The target is the PTS sugar transporter subunit IIA from Erysipelotrichales.

Target sequence: MKFLKHIKKENIFVGDSTVVSPVEGIFVSANKINDPIFGEEMLGQTIGFVPIGKEIVCPVNGVVEMIFPTGHAFGIRGNDGNGYLVHIGINTVNLNGKGFNVYLKENQKVKAGQLAVKIDLDEIKRQGYDDTVILIVSEKGKEDFKVNYLDIDYVEKGQIINNI

Starting binder, a 69-residue minibinder: MKRIVMKPDFKTNDEQLYRLVIKGLRQQLKEALRGFSDEQVEEALEEFDRQMAGFDPENPKFEVEIELD

Modelled complex:
Amino acid sequence: MKFLKHIKKENIFVGDSTVVSPVEGIFVSANKINDPIFGEEMLGQTIGFVPIGKEIVCPVNGVVEMIFPTGHAFGIRGNDGNGYLVHIGINTVNLNGKGFNVYLKENQKVKAGQLAVKIDLDEIKRQGYDDTVILIVSEKGKEDFKVNYLDIDYVEKGQIINNI
Amino acid sequence: MKRIVMKPDFKTNDEQLYRLVIKGLRQQLKEALRGFSDEQVEEALEEFDRQMAGFDPENPKFEVEIELD
């Protein structure tokens, strides 16, 4: 088993229309997220993941457009022209950066599956926060754009989650 | 005269998240003004920006009302 992991997916190139899971976890539809901003998709097309893994990766090939000061959220301008937001947990701004180790820089070119943030799940849970990792199409490159997500439940970090 | 009222039901003390929601509301306003003149759209968006410019984490503004001639 350990030998097979030496042939890792980090050498796999994904296309510019591909979206990958930002985390190892369990899929959650937007309407199951207990927060009106995310649950009502106020920021755009929204899905979530209850995290199992502690590493958050970039969901698309693109350029880092925004990093929230406390590291609990970041935005990527996809090479497909869409804006993508990854928001880690709910109300996690109140951790004041505790539990978020950011590996991204603004204006950095990134690839889908590239490490973005390492999170301390134990600290997030200990402080009583919902740790759902939320992926949002926050700006559309085309007026009617929607990601066509696959019907999945468990996902690996960096797993392809859309149909082209 | 026409009036557009936006009353989203949310609260946040996260200013960056607030700004993203306000940006989305601004786009919704722009889409609601499809068919108006460029000057009417520009005036409405400027008024929206004026009403939503501040952020008070204790009492953030969520409602906006825009009147058109």

Every structure and effect on binding described here is computed, not measured in an experiment.

## Variant 1: positions 11 and 20

Grafting K11→R + L20→I onto the starting binder, our working design, leaves its predicted grip about unchanged, and the pair is not kept. Binder position 11, in the first strand, only grazes target I37 with either side chain. In the first helix, I20 retains target F68 and trades L85 for L43 and M66. This hydrophobic patch seems to accept either leucine or its isomer.

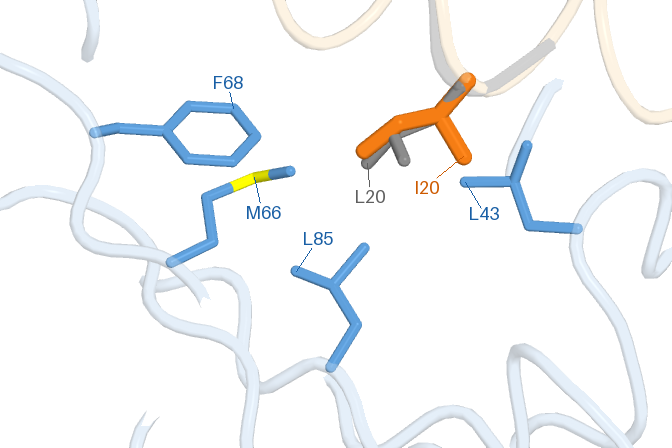
L20→I beside target L43, M66, F68 and L85, with the old side chain gray, the new one orange and target residues blue. Throughout, dashed lines are the polar contacts of just the one model drawn; a bond that most other predictions lack is treated as absent in the text.

## Variant 2: positions 10 and 17

For F10→D + L17→F, the predicted effect on affinity is detrimental. The binder's strand residue F10 lies against target I37 and M42, while aspartate, charged and poorly suited to that surface, holds no contact. In the helix, F17 keeps target I37 and F38 and adds L43 and H87. However, the pose shifts and binder N13 loses its hydrogen bond to target N94, so the extra packing may come at a price.

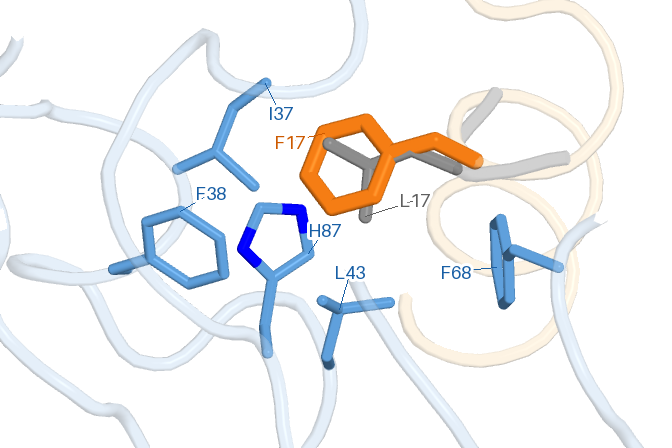
L17→F with target I37, F38, L43, F68 and H87.

## Variant 3: positions 14 and 20

We try D14→L + L20→R, and the computed verdict is a large loss, with no reliable placement on the target. Binder D14, in the loop before the helix, hydrogen-bonds to target H72 and touches V93; leucine's side chain cannot form that bond. Arginine at 20 brings a charge to the nonpolar site at target F68 and L85. Either mismatch could be responsible.

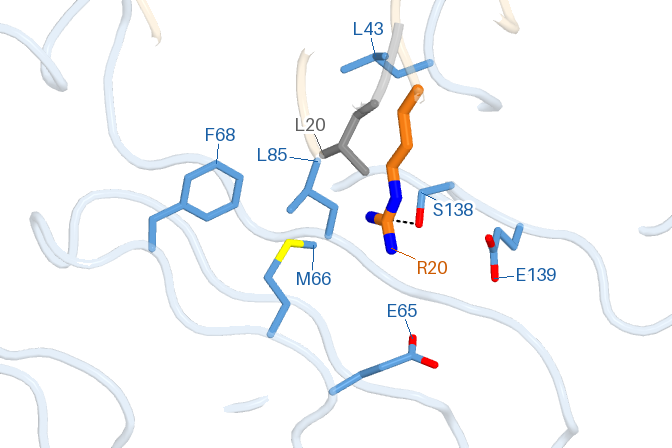
L20→R among target L43, M66, F68, L85 and E139.

## Variant 4: positions 11, 24, 27 and 28

With K11→E + G24→A + Q27→K + Q28→R, the modelled interface is likely better than the working design's, and this variant replaces it. Two previously unengaged helix positions now reach the target: A24 rests on target M42 and L43, and R28 lies against M42. Alanine supplies a methyl group and favors a helix more than glycine does, while arginine's long stem can cover nonpolar surface. Binder E11 still only brushes target I37, and K27 has no stable partner. The contacts point to 24 and 28, although neither is tested alone.

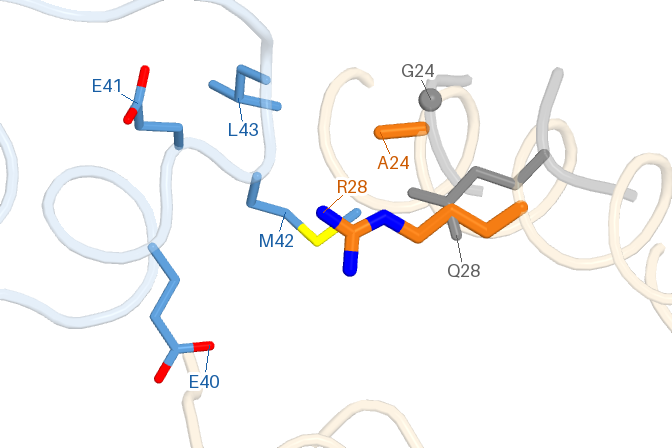
G24→A + Q28→R beside target E40, E41, M42 and L43.

## Variant 5: positions 13 and 25

Adding N13→R + L25→V is predicted to loosen the grip. The binder's loop residue N13 hydrogen-bonds to target N94, which the longer arginine merely skims. In the helix, L25 rests on target M42 in the working design, and the shorter valine loses that contact. A new hydrogen bond from binder R28 to the M42 backbone apparently does not compensate.

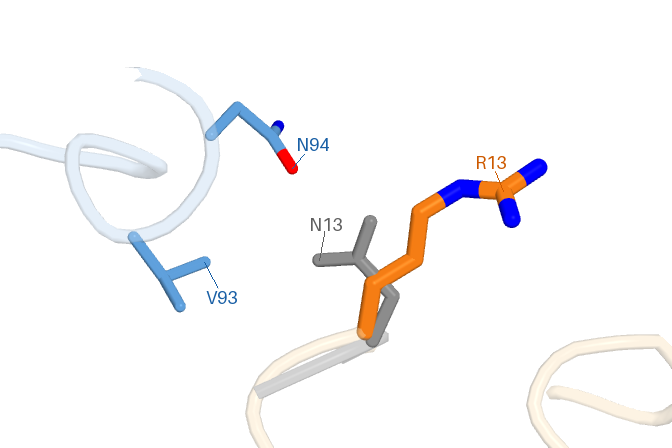
N13→R near target V93 and N94.

## Variant 6: positions 13, 14, 21 and 28

The expected effect of N13→Y + D14→P + V21→M + R28→L on affinity is strongly detrimental, and no trustworthy complex emerges. Both loop residues that hydrogen-bond to target N94 and H72 are replaced, and proline also constrains the backbone. The helix changes where V21 meets target I37 and L43 and where R28 meets M42. We cannot divide the blame among the four.

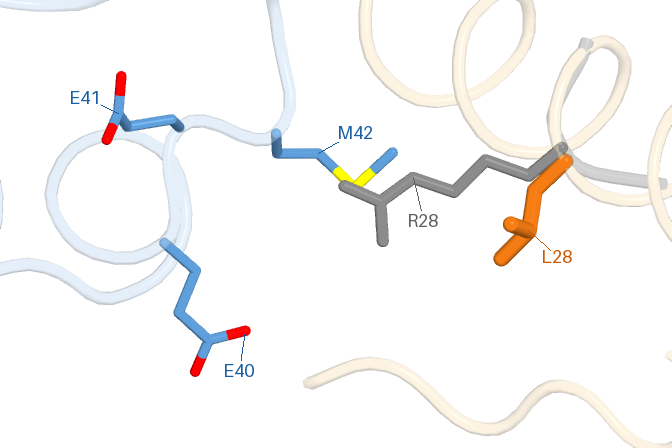
R28→L, laid onto the earlier design's pose, with target E40, E41 and M42.

## Variant 7: positions 10, 16, 17 and 24

Next is F10→I + Q16→Y + L17→W + A24→P, and the predicted verdict is a heavy loss, with the binding pose uncertain. Binder F10 gives up the ring that covers target P36, I37 and M42. Bulky aromatics replace helix residues Q16, on target F68 and P69, and L17, on I37 and F38. Proline at 24 lacks the backbone NH a helix needs, so both crowding and distortion are plausible.

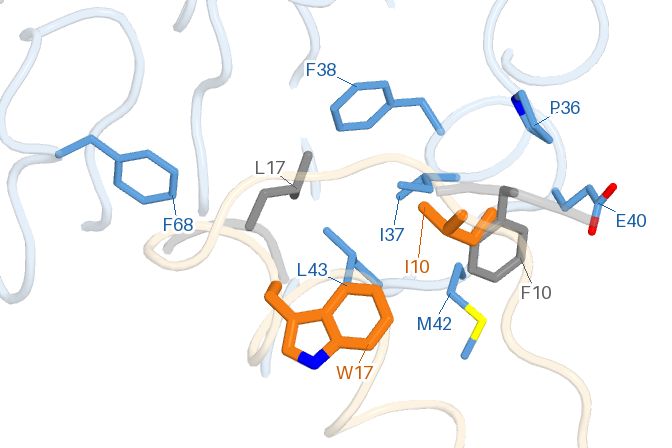
F10→I + L17→W, laid onto the earlier design's pose, near target P36, I37, F38, M42 and L43.

## Variant 8: positions 12, 16, 17 and 20

For T12→W + Q16→V + L17→F + L20→V, the computed interface is likely far worse than the working design's, and the binder finds no dependable position. Tryptophan greatly enlarges a loop residue that touches target I37, and position 17 also grows. Meanwhile, valine shortens L20, which now spans target L43, M66, F68 and L85. All four new residues are hydrophobic, suggesting that shape matters as well as polarity.

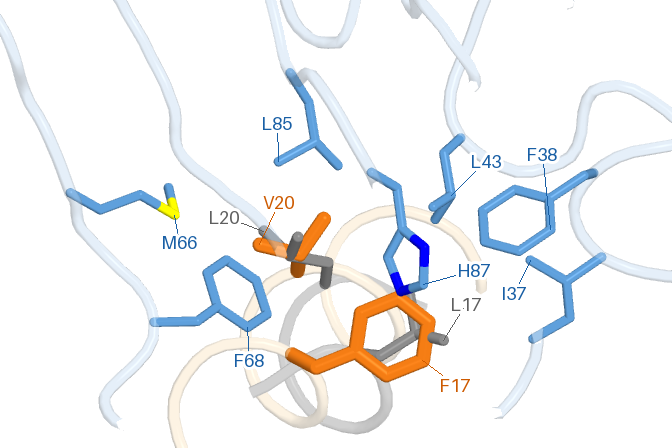
L20→V + L17→F among target I37, F38, L43, M66, F68 and L85.

## Variant 9: positions 24 and 28

Introducing A24→M + R28→V weakens the modelled hold on the target. Binder A24 touches both target M42 and L43, yet the larger methionine keeps only L43. Valine at 28 loses arginine's contact with M42. Both mutations thus uncover the same target methionine, a plausible source of the decline.

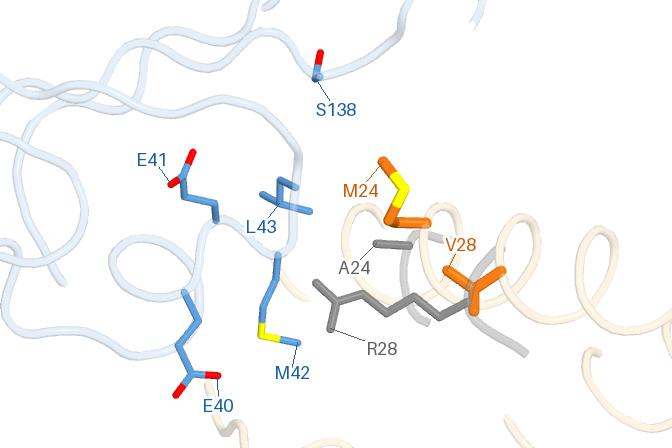
A24→M + R28→V with target E41, M42, L43 and S138.

## Variant 10: positions 10, 16, 17 and 21

For F10→M + Q16→M + L17→A + V21→A, the predicted effect on affinity is severely detrimental, with no credible docked structure. Binder F10, L17 and V21 all gather around target I37, with L17 also reaching F38 and V21 reaching L43. Two alanines probably hollow out this cluster, while flexible methionines replace the ring at 10 and the glutamine beside target F68.

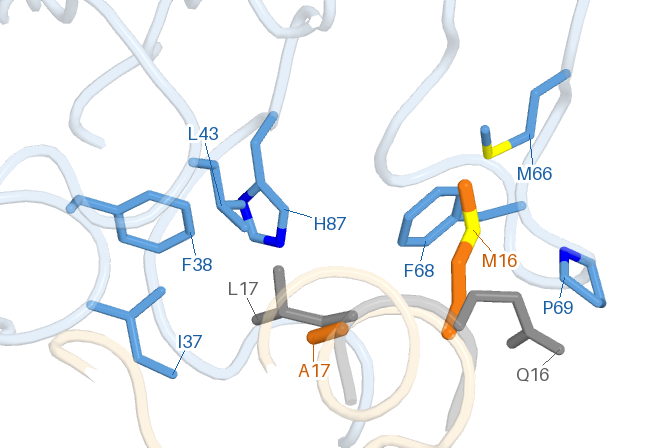
Q16→M + L17→A, laid onto the earlier design's pose, near target I37, F38, F68 and P69.

## Variant 11: positions 9 and 21

We test D9→L + V21→F, and the computed verdict is a loss. Binder strand position 9 stays peripheral, just brushing the target. F21 retains valine's contacts with target I37 and L43 and adds M42. However, binder F10 loses M42 and T12 loses I37, so the larger ring may be displacing its own neighbors.

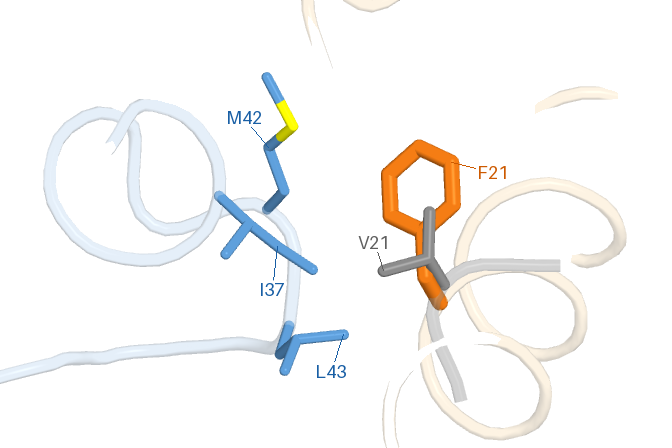
V21→F against target I37, M42 and L43.

## Variant 12: positions 13 and 21

With N13→L + V21→L, the predicted interface is likely much worse than the working design's. Binder L13 exchanges the hydrogen bond to target N94 for packing on I37, and L21 moves from I37 to M42 while keeping L43. Binder F10 and T12 lose the same contacts as in variant 11. That repetition suggests position 21 has little room beyond a valine, and the missing hydrogen bond may deepen the loss.

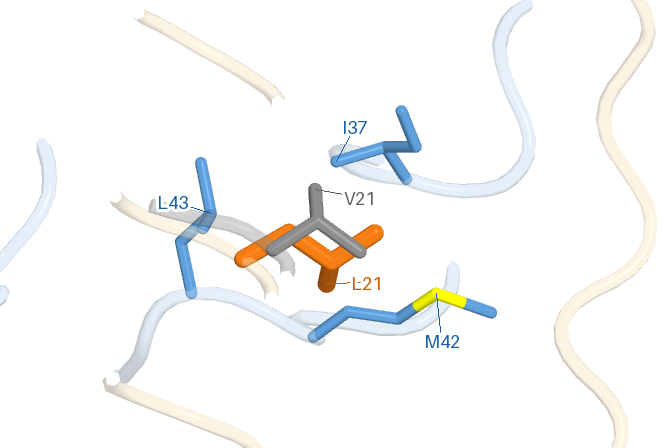
V21→L against target I37, M42 and L43.

## Variant 13: positions 10, 16, 21 and 23

Grafting F10→M + Q16→F + V21→R + K23→R onto the working design sharply loosens its predicted grip and leaves the pose unresolved. Arginine at 21 puts a long, charged side chain where valine meets target I37 and L43, the most obvious mismatch. Arginine at 23 could in principle preserve lysine's salt bridge to target E139. The mutations at 10 and 16 also alter packing residues, so the cause remains open.

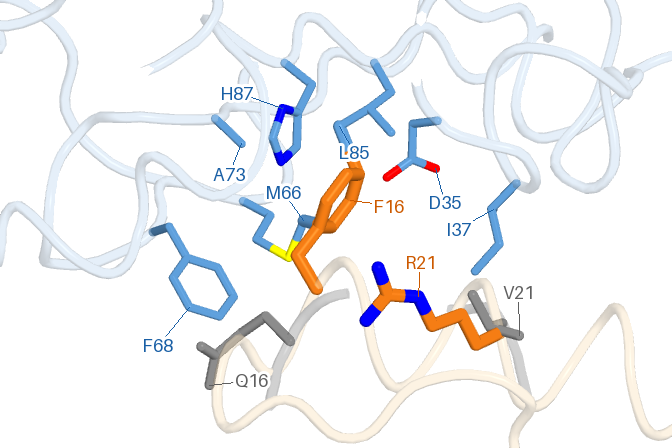
Q16→F + V21→R near target D35, I37, F68 and H87.

## Variant 14: positions 20 and 24

The modelled effect of L20→S + A24→L on affinity is strongly detrimental, and no convincing bound arrangement is found. Small, polar serine cannot fill leucine's place among target L43, M66, F68 and L85. One helical turn along, leucine may overfill alanine's place against target M42 and L43. Bulk added at one site does not appear to replace bulk removed at another.

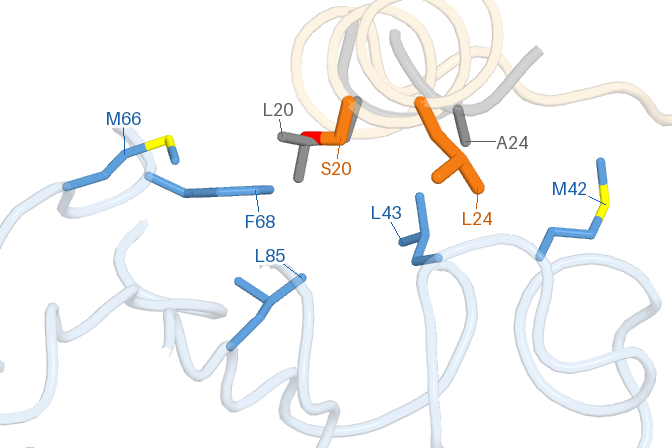
L20→S + A24→L with target M42, L43, M66, F68 and L85.

## Variant 15: positions 10, 13, 16 and 28

We apply F10→V + N13→G + Q16→R + R28→S, and the predicted verdict is a loss. Binder V10 still touches target P36, I37 and M42, and R16 still lies on F68 and P69. By contrast, G13 forfeits the hydrogen bond to target N94, and S28 no longer reaches M42. These missing contacts offer the simplest explanation, though valine may also cover its patch less fully than phenylalanine.

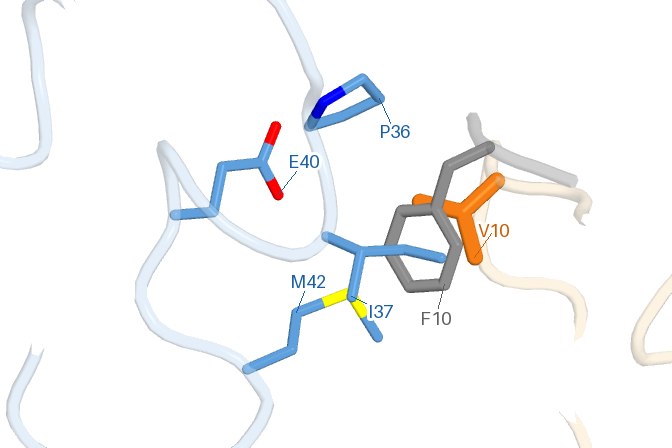
F10→V beside target P36, I37, E40 and M42.

## Variant 16: positions 16 and 20

For Q16→V + L20→S, the computed interface is likely far worse than the working design's. Binder V16 preserves glutamine's contacts with target F68 and P69. S20, however, gives up target M66, F68 and L85 and scarcely reaches L43. Together with variant 14, this suggests that position 20 needs a substantial hydrophobic side chain.

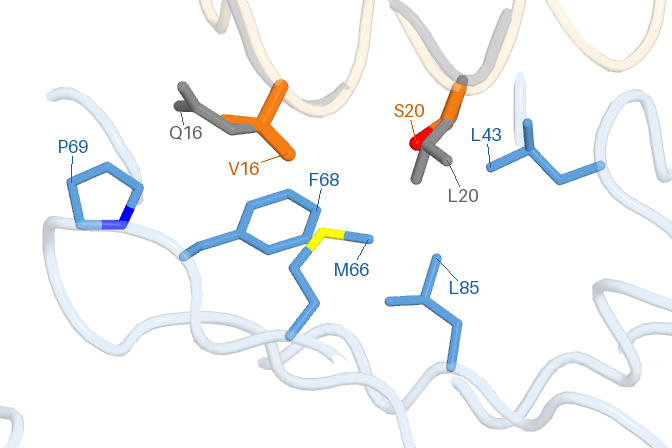
Q16→V + L20→S with target L43, M66, F68, P69 and L85.

## Variant 17: positions 9 and 27

Adding D9→S + K27→R tightens the predicted grip, and this becomes the working design. Binder S9 remains at the fringe, near target P36 and M42. Where K27 had no lasting contact, R27 hydrogen-bonds to the backbone of target S138, a task suited to arginine's several NH donors. Neighboring R28 gains bonds to the backbone of target E41 and M42, while binder Q16 loses target P69. The new bonds plausibly explain the gain, but serine may contribute too.

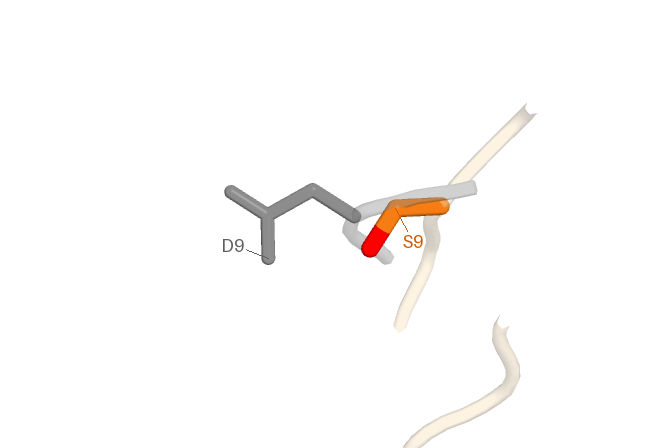
D9→S, with no target residue close enough to be drawn.

## Variant 18: positions 23 and 28

For K23→G + R28→L, the expected effect on affinity is strongly detrimental. Glycine removes the binder's salt bridge to target E139 and may weaken the helix. Leucine cannot make arginine's hydrogen bonds to the backbone of target E41 and M42, and only grazes M42. Binder R27 also loses its bond to target S138. These polar links seem to support one another, and the return of Q16 to target P69 does not offset their loss.

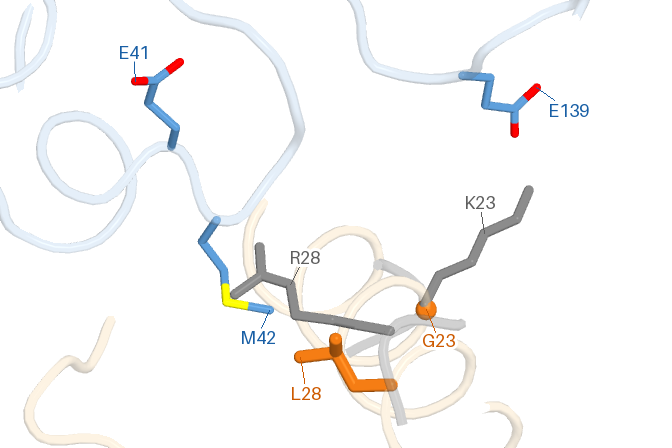
R28→L + K23→G with target E41, M42 and E139.

## Variant 19: positions 8 and 53

We try P8→K + A53→S, and the computed verdict is a gain, so both are carried forward. In the binder's first strand, P8 hardly reaches target M42. Lysine lays its nonpolar stem against M42 and forms a salt bridge with target E40, matching both features of this site. Binder loop position 53 has no steady target contact before or after, making K8 the likelier contributor.

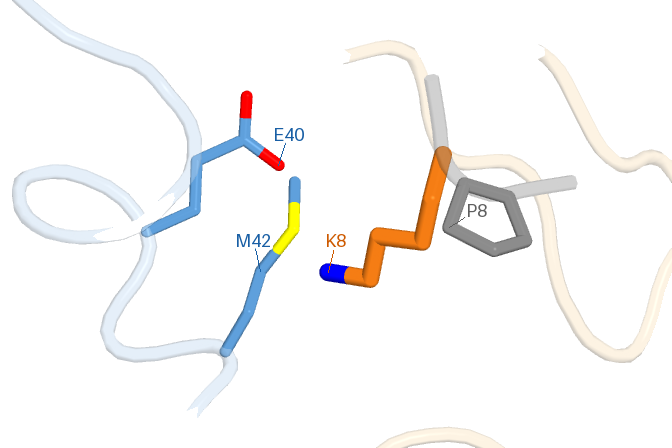
P8→K beside target E40 and M42.

## What the predictions favor

Variant 19 is the best design overall, with a confidently modelled interface and predicted binding far better than the starting binder's. It carries P8→K + D9→S + K11→E + G24→A + Q27→R + Q28→R + A53→S.

Final binder: MKRIVMKKSFETNDEQLYRLVIKALRRRLKEALRGFSDEQVEEALEEFDRQMSGFDPENPKFEVEIELD

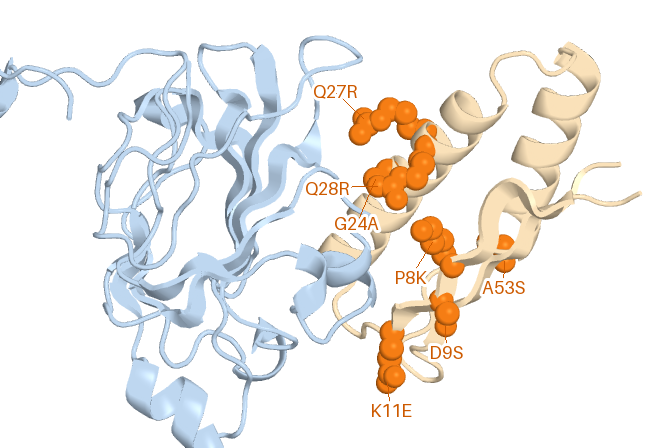
The whole final complex, with the target pale blue, the binder pale orange and side chains that differ from the start as orange spheres.

Since mutations always come in groups, individual preferences are inferences. At the center, the predictions favor closely fitted hydrophobic side chains. Binder F10, L17 and V21, assisted by T12, surround target I37 and extend to F38, M42 and L43. Position 20 needs leucine, or perhaps isoleucine, for the patch around target M66, F68 and L85, with Q16 alongside on F68. Position 24 suits a small alanine against target L43, and 25 a leucine long enough to reach M42.

Around this center, the predictions favor specific polar partners. Binder N13 and D14 hydrogen-bond to target N94 and H72. Binder K8, K23 and R34 pair with target E40, E139 and E143, although position 34 is never varied. Arginines at 27 and 28 reach the target backbone at S138 and E41, and the stems of K8 and R28 also cover M42.

The patterns to avoid are charged or small polar residues in the hydrophobic center, anything larger than valine at 21 or alanine at 24, proline within the helix, and replacements that give up the hydrogen bonds and salt bridges at the rim.